# Mutating a minibinder against a nucleoside triphosphate pyrophosphatase

The target, a nucleoside triphosphate pyrophosphatase from Pseudomonadota, or possibly one domain of it: MTATETPLSDASPSLILASGSRTRAKMLADAGLHVRVQPAAVDETPVKDGLLGEGAPPRDIADSLAELKARNISALYPEALVIGADQVLAVDGTVMSKSASRGDAAEQLASLAGRTHRLVSAVVLMRGYQVLWRFVDTATLAMRPLDASEIDTYLDRAGDAVLDSVGAYQLEGLGAQLFDRVSGDFFTILGLPLLPLLAQLRLMGVRVL

The starting 65-residue minibinder: MLVVIFFYLPDGEPLQIVVKVKSEEEYEELVEFAKKFAEENNVKAEVFPVSRRAPFSDRYFRRRR

The site is mainly helical. It includes the target's nonpolar V47, L51, L68 and A75, its polar N72 and charged E54 and R71, and a loop running from A41 to D43. All complexes here are computed models, so both structures and outcomes are predictions rather than measurements.

Each variant is made from, and compared with, the parent sequence, meaning the best design so far. Below, target residues are marked as such, and all others belong to the binder.

## Q16K and F48E

Problem: What happens when Q16K and F48E put charges on the second and third strands?

Solution: The modelled interaction gets far weaker, and the parent sequence stays. Q16 had hydrogen-bonded to the backbone of target D43, while F48 lay against target L68 and R71. The variant cannot be placed reliably, so its contacts are unknown, and neither mutation can be blamed alone.

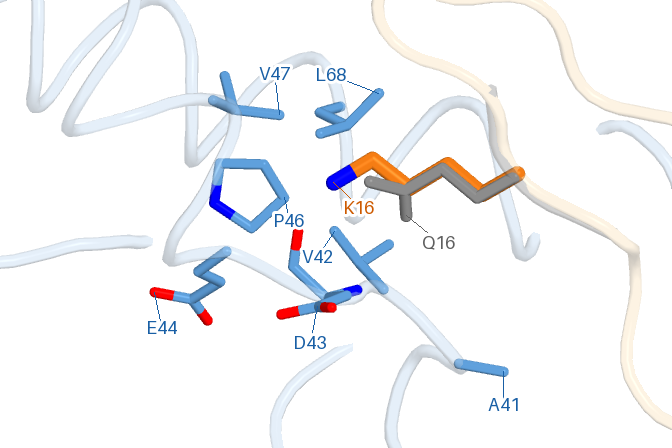
Q16K, overlaid on the parent's pose near target D43 and P46, with the old side chain gray, the new one orange and target residues blue. Throughout, dashed lines are the polar contacts of just the one model drawn; some don't hold up in repeat predictions, and the text doesn't count them.

## F48S

Problem: How does the third strand respond when F48S replaces a ring with a small hydroxyl side chain?

Solution: The modelled interface improves, and F48S is carried forward. Serine only grazes target L68 and R71, where the ring rested. V50 leaves target L51, but its backbone hydrogen-bonds to target S64, which R52 also touches, and S51 bonds to target E54. Removing bulk may let this loop settle closer.

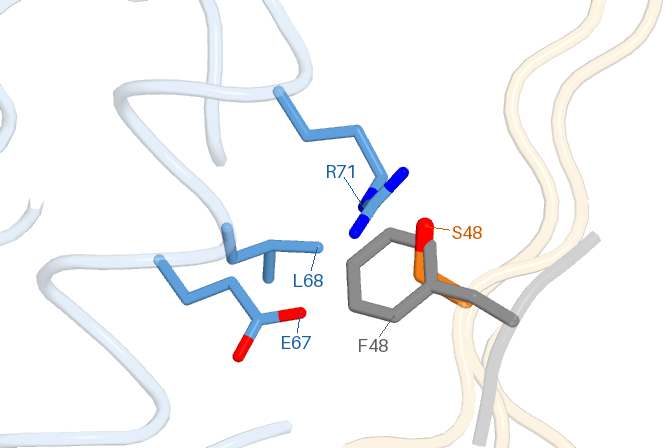
F48S beside target E67, L68 and R71.

## P14Q

Problem: What does P14Q, an amide in place of a second-strand proline, do?

Solution: The variant is superior by the score and becomes the parent sequence. Glutamine keeps proline's contact with target A41 and adds a hydrogen bond to target N72. That pairing of amides plausibly outweighs the loss of R52's contact with target S64.

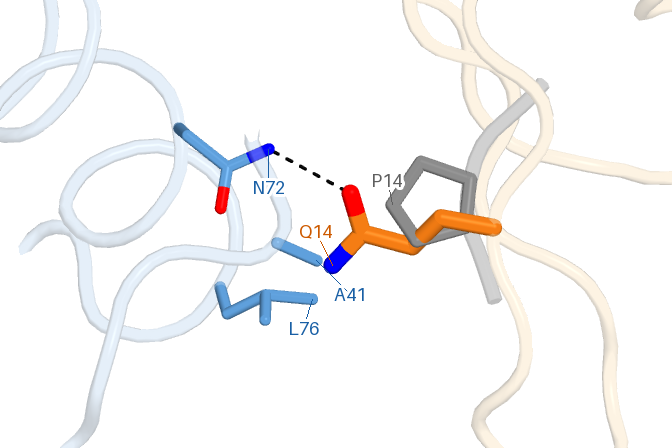
P14Q with target A41, N72 and L76.

## F6T and K44L

Problem: What follows when F6T shrinks a first-strand residue and K44L removes a third-strand charge?

Solution: The modelled interface deteriorates sharply, and both mutations are dropped. F6 had covered target V42, L68 and N72; threonine just brushes the last of these, and the binder shifts. L44 still touches target A75 but lacks lysine's hydrogen bonds to that residue's backbone and to target Y129. Either loss could contribute.

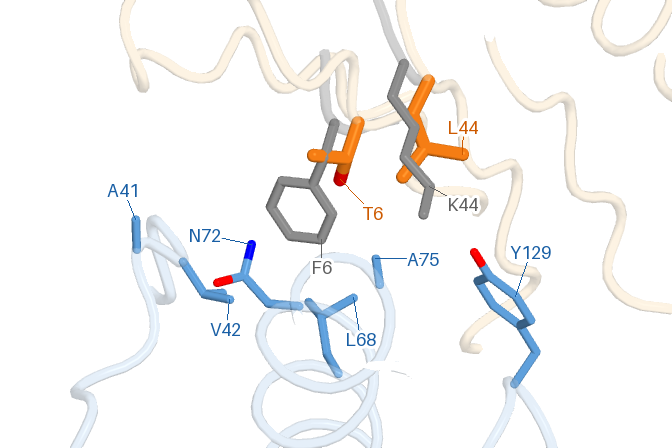
F6T and K44L among target V42, L68, N72, A75 and Y129.

## K44L and R62K

Problem: How does K44L fare alongside the loop mutation R62K?

Solution: The modelled interaction is about as strong as before, and the parent sequence stays. L44 again gives up lysine's hydrogen bonds, and E46 loses its salt bridge to target R71. K62 reaches target Y129, whereas arginine had no lasting contact. Leucine's tolerance here suggests that F6T caused most of the previous decline.

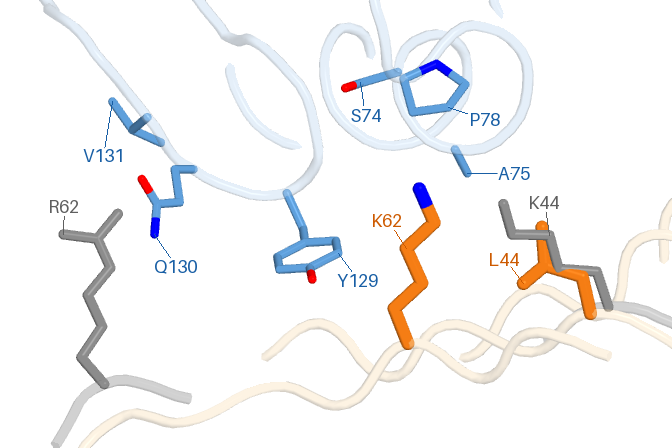
K44L and R62K near target A75 and Y129.

## R53Y and D58P

Problem: What comes of replacing two charged loop residues through R53Y and D58P?

Solution: The modelled interaction gets stronger, and both mutations are kept. Neither old residue held a steady contact in the parent. Now Y53 lies against target E54 and hydrogen-bonds to it, P58 rests on target R71, and Y60 meets target Y129, although Y8 and K44 lose hydrogen bonds. Proline may also stiffen the loop, but the two contributions cannot be separated.

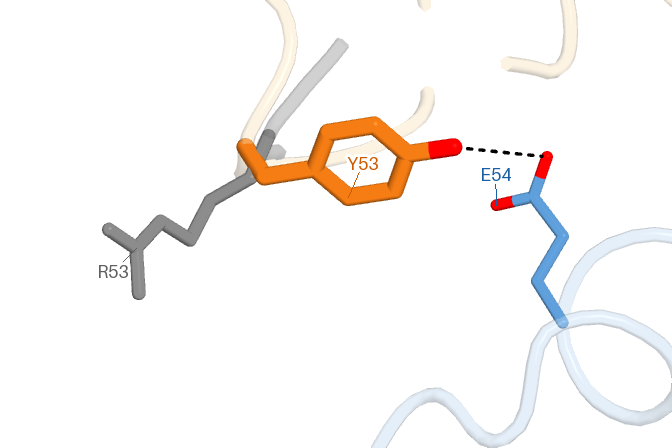
R53Y next to target E54.

## Q16R

Problem: What is the effect of Q16R alone on the second strand?

Solution: The variant is far inferior by the score and is discarded. Glutamine had fitted against target D43 and hydrogen-bonded to its backbone; with arginine, no trustworthy arrangement of the complex emerges. Together with the variant containing Q16K, this suggests that a long, positive side chain suits the spot poorly.

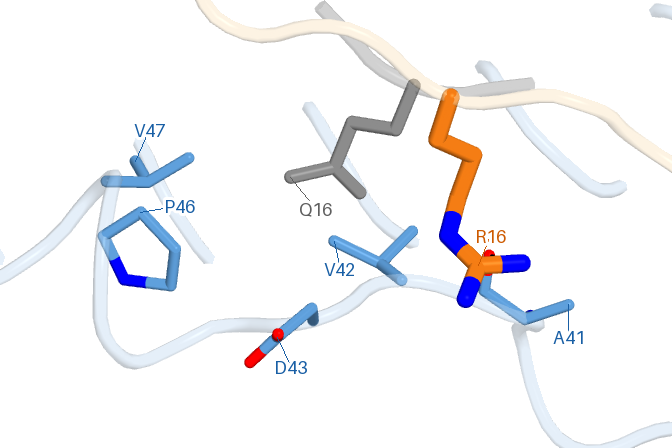
Q16R with target V42, D43 and P46.

## F56L

Problem: Does F56L, trading an aromatic loop residue for an aliphatic one, matter?

Solution: The modelled interface is essentially unchanged, and F56 stays. Neither side chain makes a persistent contact with the target, which probably explains the indifference.

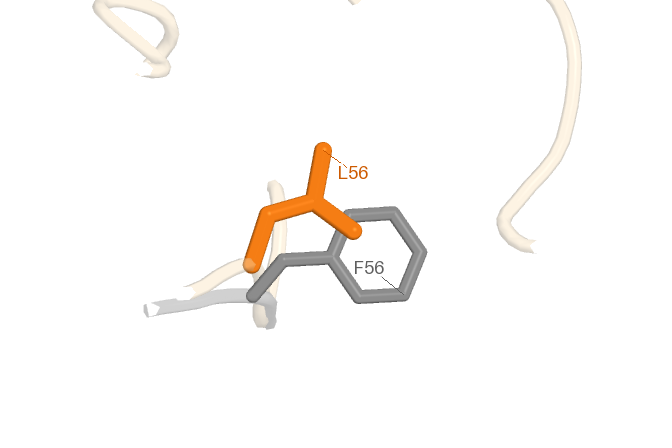
F56L, with no target residue near enough to draw.

## V4I

Problem: How does the first strand take the single extra carbon of V4I?

Solution: The modelled interaction gets much weaker, so valine remains. Both side chains touch target L68, and the differences appear elsewhere: V50 moves from target L68 to target V47 and L51, R52 moves from target D60 to target R134, and S51 loses its hydrogen bond to target E54. Added bulk may disturb a close fit, though the contacts do not explain so large a drop.

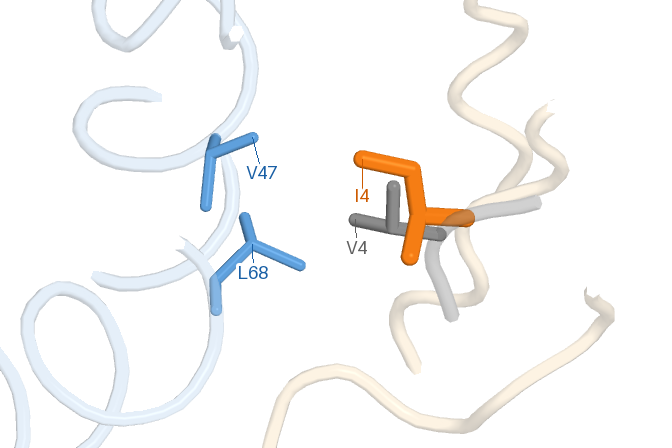
V4I beside target V47 and L68.

## L2K and Y53R

Problem: What results when L2K and Y53R add positive charges to the first strand and a loop?

Solution: The modelled interface deteriorates greatly, and neither mutation is kept. L2 had spanned target V47, G50 and L51; lysine retains only the glycine contact and the backbone hydrogen bond to target E54. R53 exchanges tyrosine's hold on target E54 for a salt bridge with target D60. Lost nonpolar contact is a plausible cause, but it is not isolated.

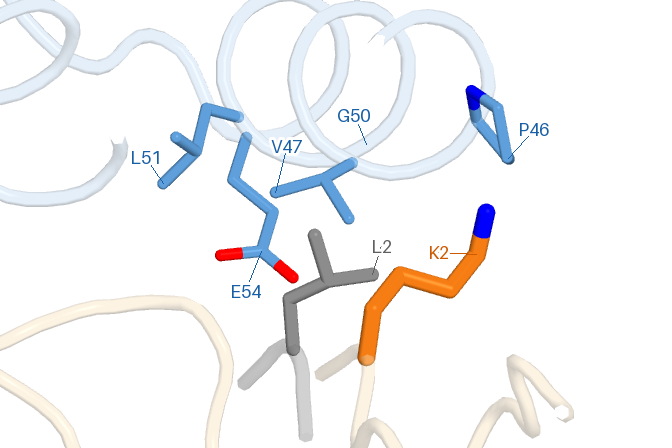
L2K near target V47, G50, L51 and E54.

## F6Q and Q14N

Problem: Where do F6Q and Q14N, on the first and second strands, leave the design?

Solution: It is far inferior by the score, and the parent sequence stands. Q6 merely skims target A41, V42 and N72, without the ring's contact with target L68. The shorter N14 touches target A41 but lacks glutamine's hydrogen bond to target N72. As with F6T, a polar residue at position 6 may be costly.

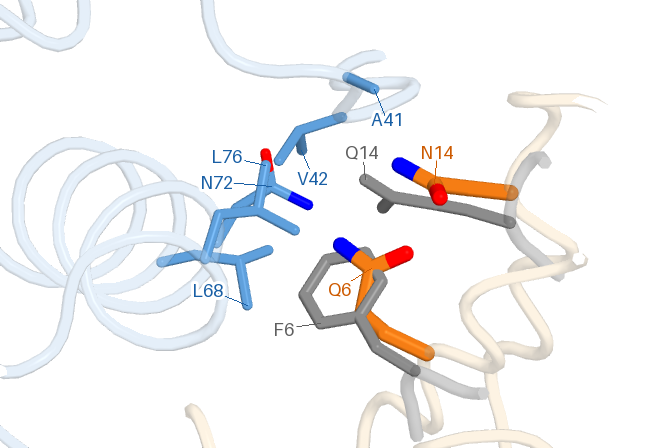
F6Q and Q14N among target A41, V42, L68 and N72.

## K44M and E46L

Problem: What happens when K44M and E46L make two third-strand residues nonpolar?

Solution: The modelled interface improves, and both mutations join the parent sequence. M44 trades lysine's hydrogen bond to the backbone of target A75 for packing against target A75 and L76. L46, like glutamate before it, lies against target R71. Among other rearrangements, Y8 regains a hydrogen bond to the backbone of target N72. The pair probably suits this helix's nonpolar surface, including arginine's hydrocarbon stem.

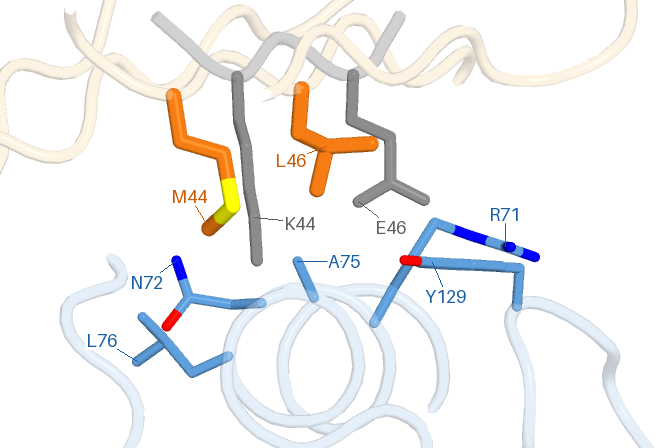
K44M and E46L facing target R71, A75 and L76.

## R64S

Problem: What does removing a charge near the binder's C terminus with R64S do?

Solution: The variant is about level by the score and is not adopted. Neither arginine nor serine engages the target steadily, so this position appears to contribute little.

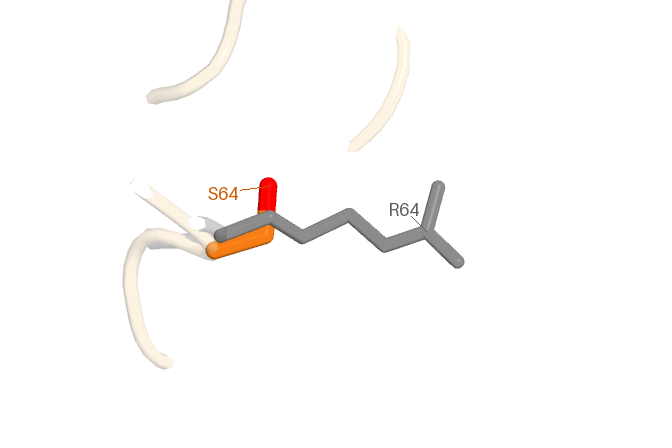
R64S, with no target residue within drawing distance.

## Q16W and S48W

Problem: How do two strand tryptophans, Q16W and S48W, affect the complex?

Solution: The modelled interaction gets weaker, and the pair is set aside. W16 spreads over target V42, D43 and P46 but lacks glutamine's hydrogen bond. W48 covers target E67, L68 and R71 and hydrogen-bonds to the glutamate, where serine made only light contact. Meanwhile V50 loses its backbone bond to target S64, and P58 leaves target R71. The added packing seems not to repay these losses.

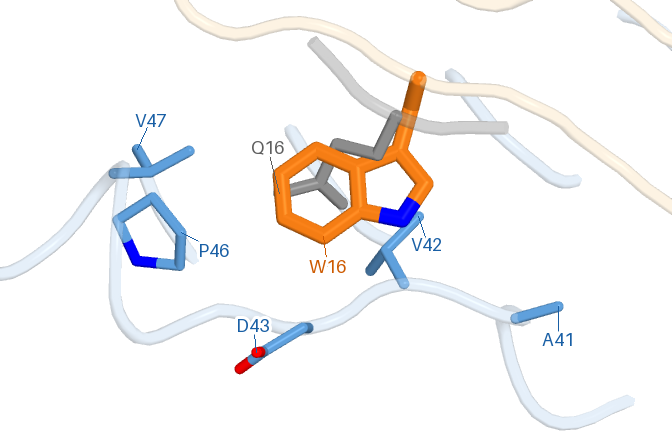
Q16W beside target V42, D43 and P46.

## Q14S and Y53R

Problem: What comes of shortening a strand residue with Q14S while Y53R restores a loop arginine?

Solution: The modelled interface holds about steady, and the parent sequence stays. S14 loses the hydrogen bond to target N72 and hardly reaches target A41, but new contacts, including F6 with target N72 and S51 with target E54, may compensate. Y53 only grazed target D60 in this parent, and R53 has no stable partner. This tolerance points toward L2K as the trouble in the earlier pairing.

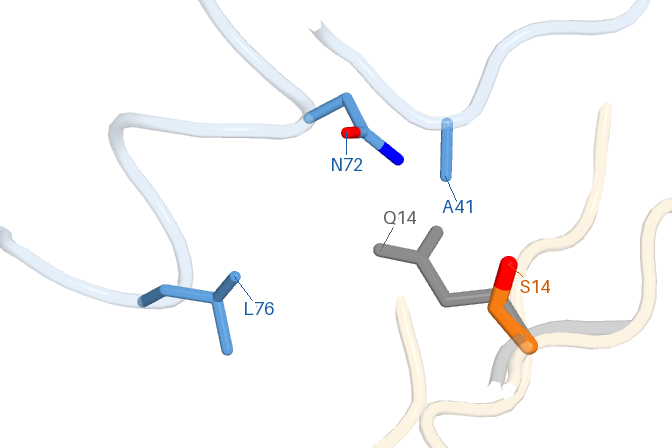
Q14S with target A41, N72 and L76.

## Y60L

Problem: How does Y60L on the fourth strand compare with its parent?

Solution: The modelled interaction has much the same strength, and tyrosine is retained. Y60 hydrogen-bonds to target R71 and touches target R71, A75 and Y129, whereas leucine keeps only the last contact. A new hydrogen bond from S48 to target R71, and P58 meeting target Y129, may offset the loss.

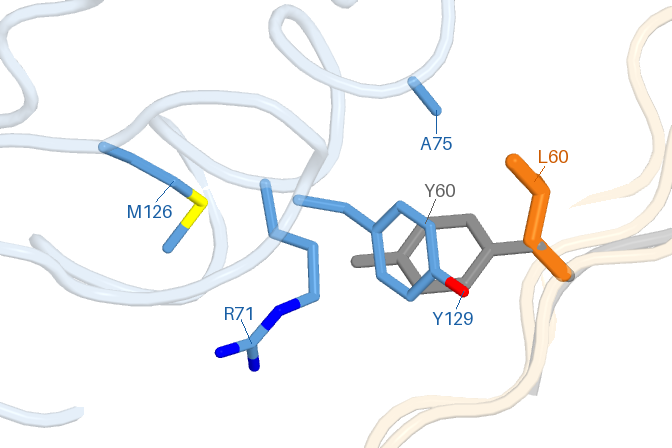
Y60L near target R71, A75, M126 and Y129.

## F6I

Problem: What follows when F6I puts a branched hydrocarbon in place of the first-strand ring?

Solution: The variant roughly ties by the score, so F6 remains. In this parent the ring rests on target V42 and L68; isoleucine touches target N72 instead, while V50 picks up target L68. Set beside the variants containing F6T and F6Q, this suggests that nonpolar character matters more here than aromaticity.

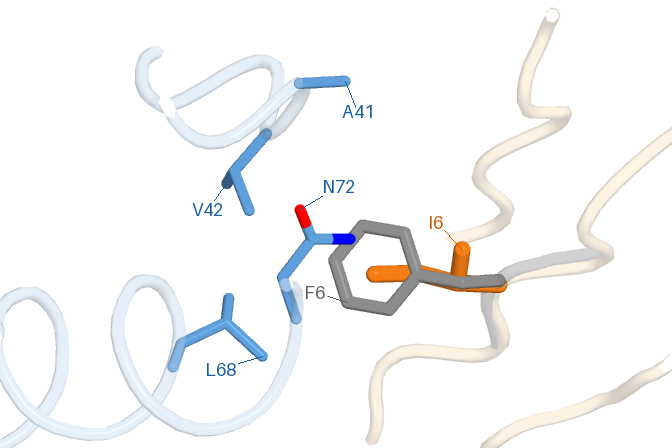
F6I among target V42, L68 and N72.

## R52V

Problem: What is the effect of R52V, which makes a loop residue small and neutral?

Solution: The modelled interface neither improves nor deteriorates appreciably, and R52 stays. Arginine forms a salt bridge with target D63 but also lies against the like-charged target R134. Valine scarcely reaches either, and Y53 gains a hydrogen bond to target D60. Losing an attraction and a repulsion together may roughly cancel out.

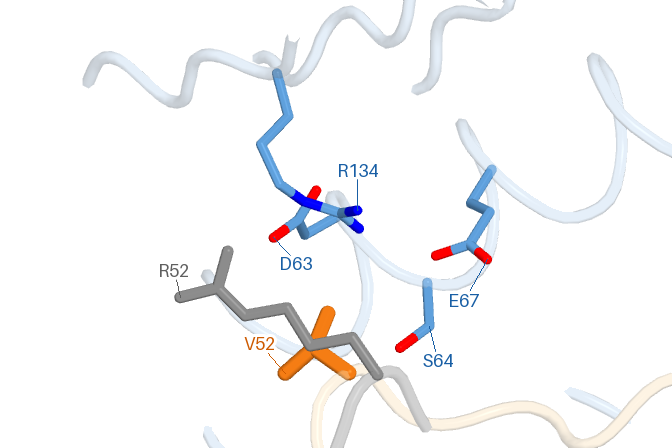
R52V with target D63, S64, E67 and R134.

## F48S, P14Q, R53Y, D58P, K44M and E46L together

The best design overall carries these six mutations. It is far superior to the start by the score, and its interface is predicted with confidence.

Its sequence: MLVVIFFYLPDGEQLQIVVKVKSEEEYEELVEFAKKFAEENNVMALVSPVSRYAPFSPRYFRRRR

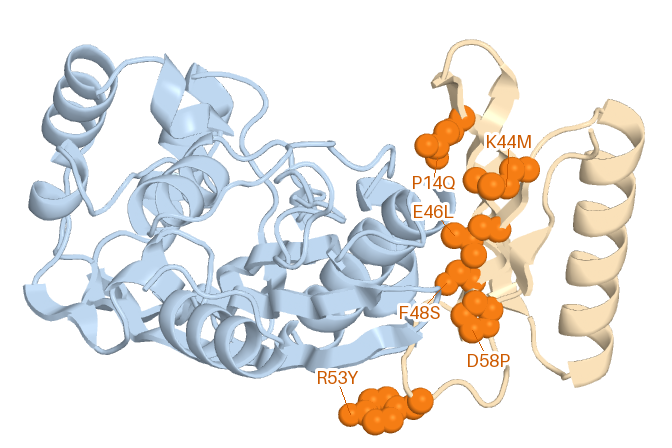
The whole final complex, with the target pale blue, the binder pale orange and side chains that differ from the start as orange spheres.

What does this target want from a binder? The predictions favor strands that present nonpolar side chains of fitting size: L2 against target V47 and L51, V4 and F6 against target L68, and the pair M44 and L46 along target R71, A75 and L76. Position 6 accepts isoleucine, whereas position 4 strongly prefers valine to it.

They also favor neutral hydrogen-bonding groups around that surface. Glutamine at position 16 bonds to the backbone of target D43, Y8 and Q14 engage target N72, and the backbone of M1 and L2 meets target E54. A small serine at position 48 appears to let V50 bond to target S64, while P58 and Y60 flank target R71. Positions 52, 56, 60 and 64 each tolerate the replacement tried.

The predictions argue against replacing Q16 with a positive or bulky residue and against enlarging V4. Less certainly, because the evidence includes paired mutations, they discourage polar side chains at positions 2 and 6 and large rings at position 48, even when those rings add contacts.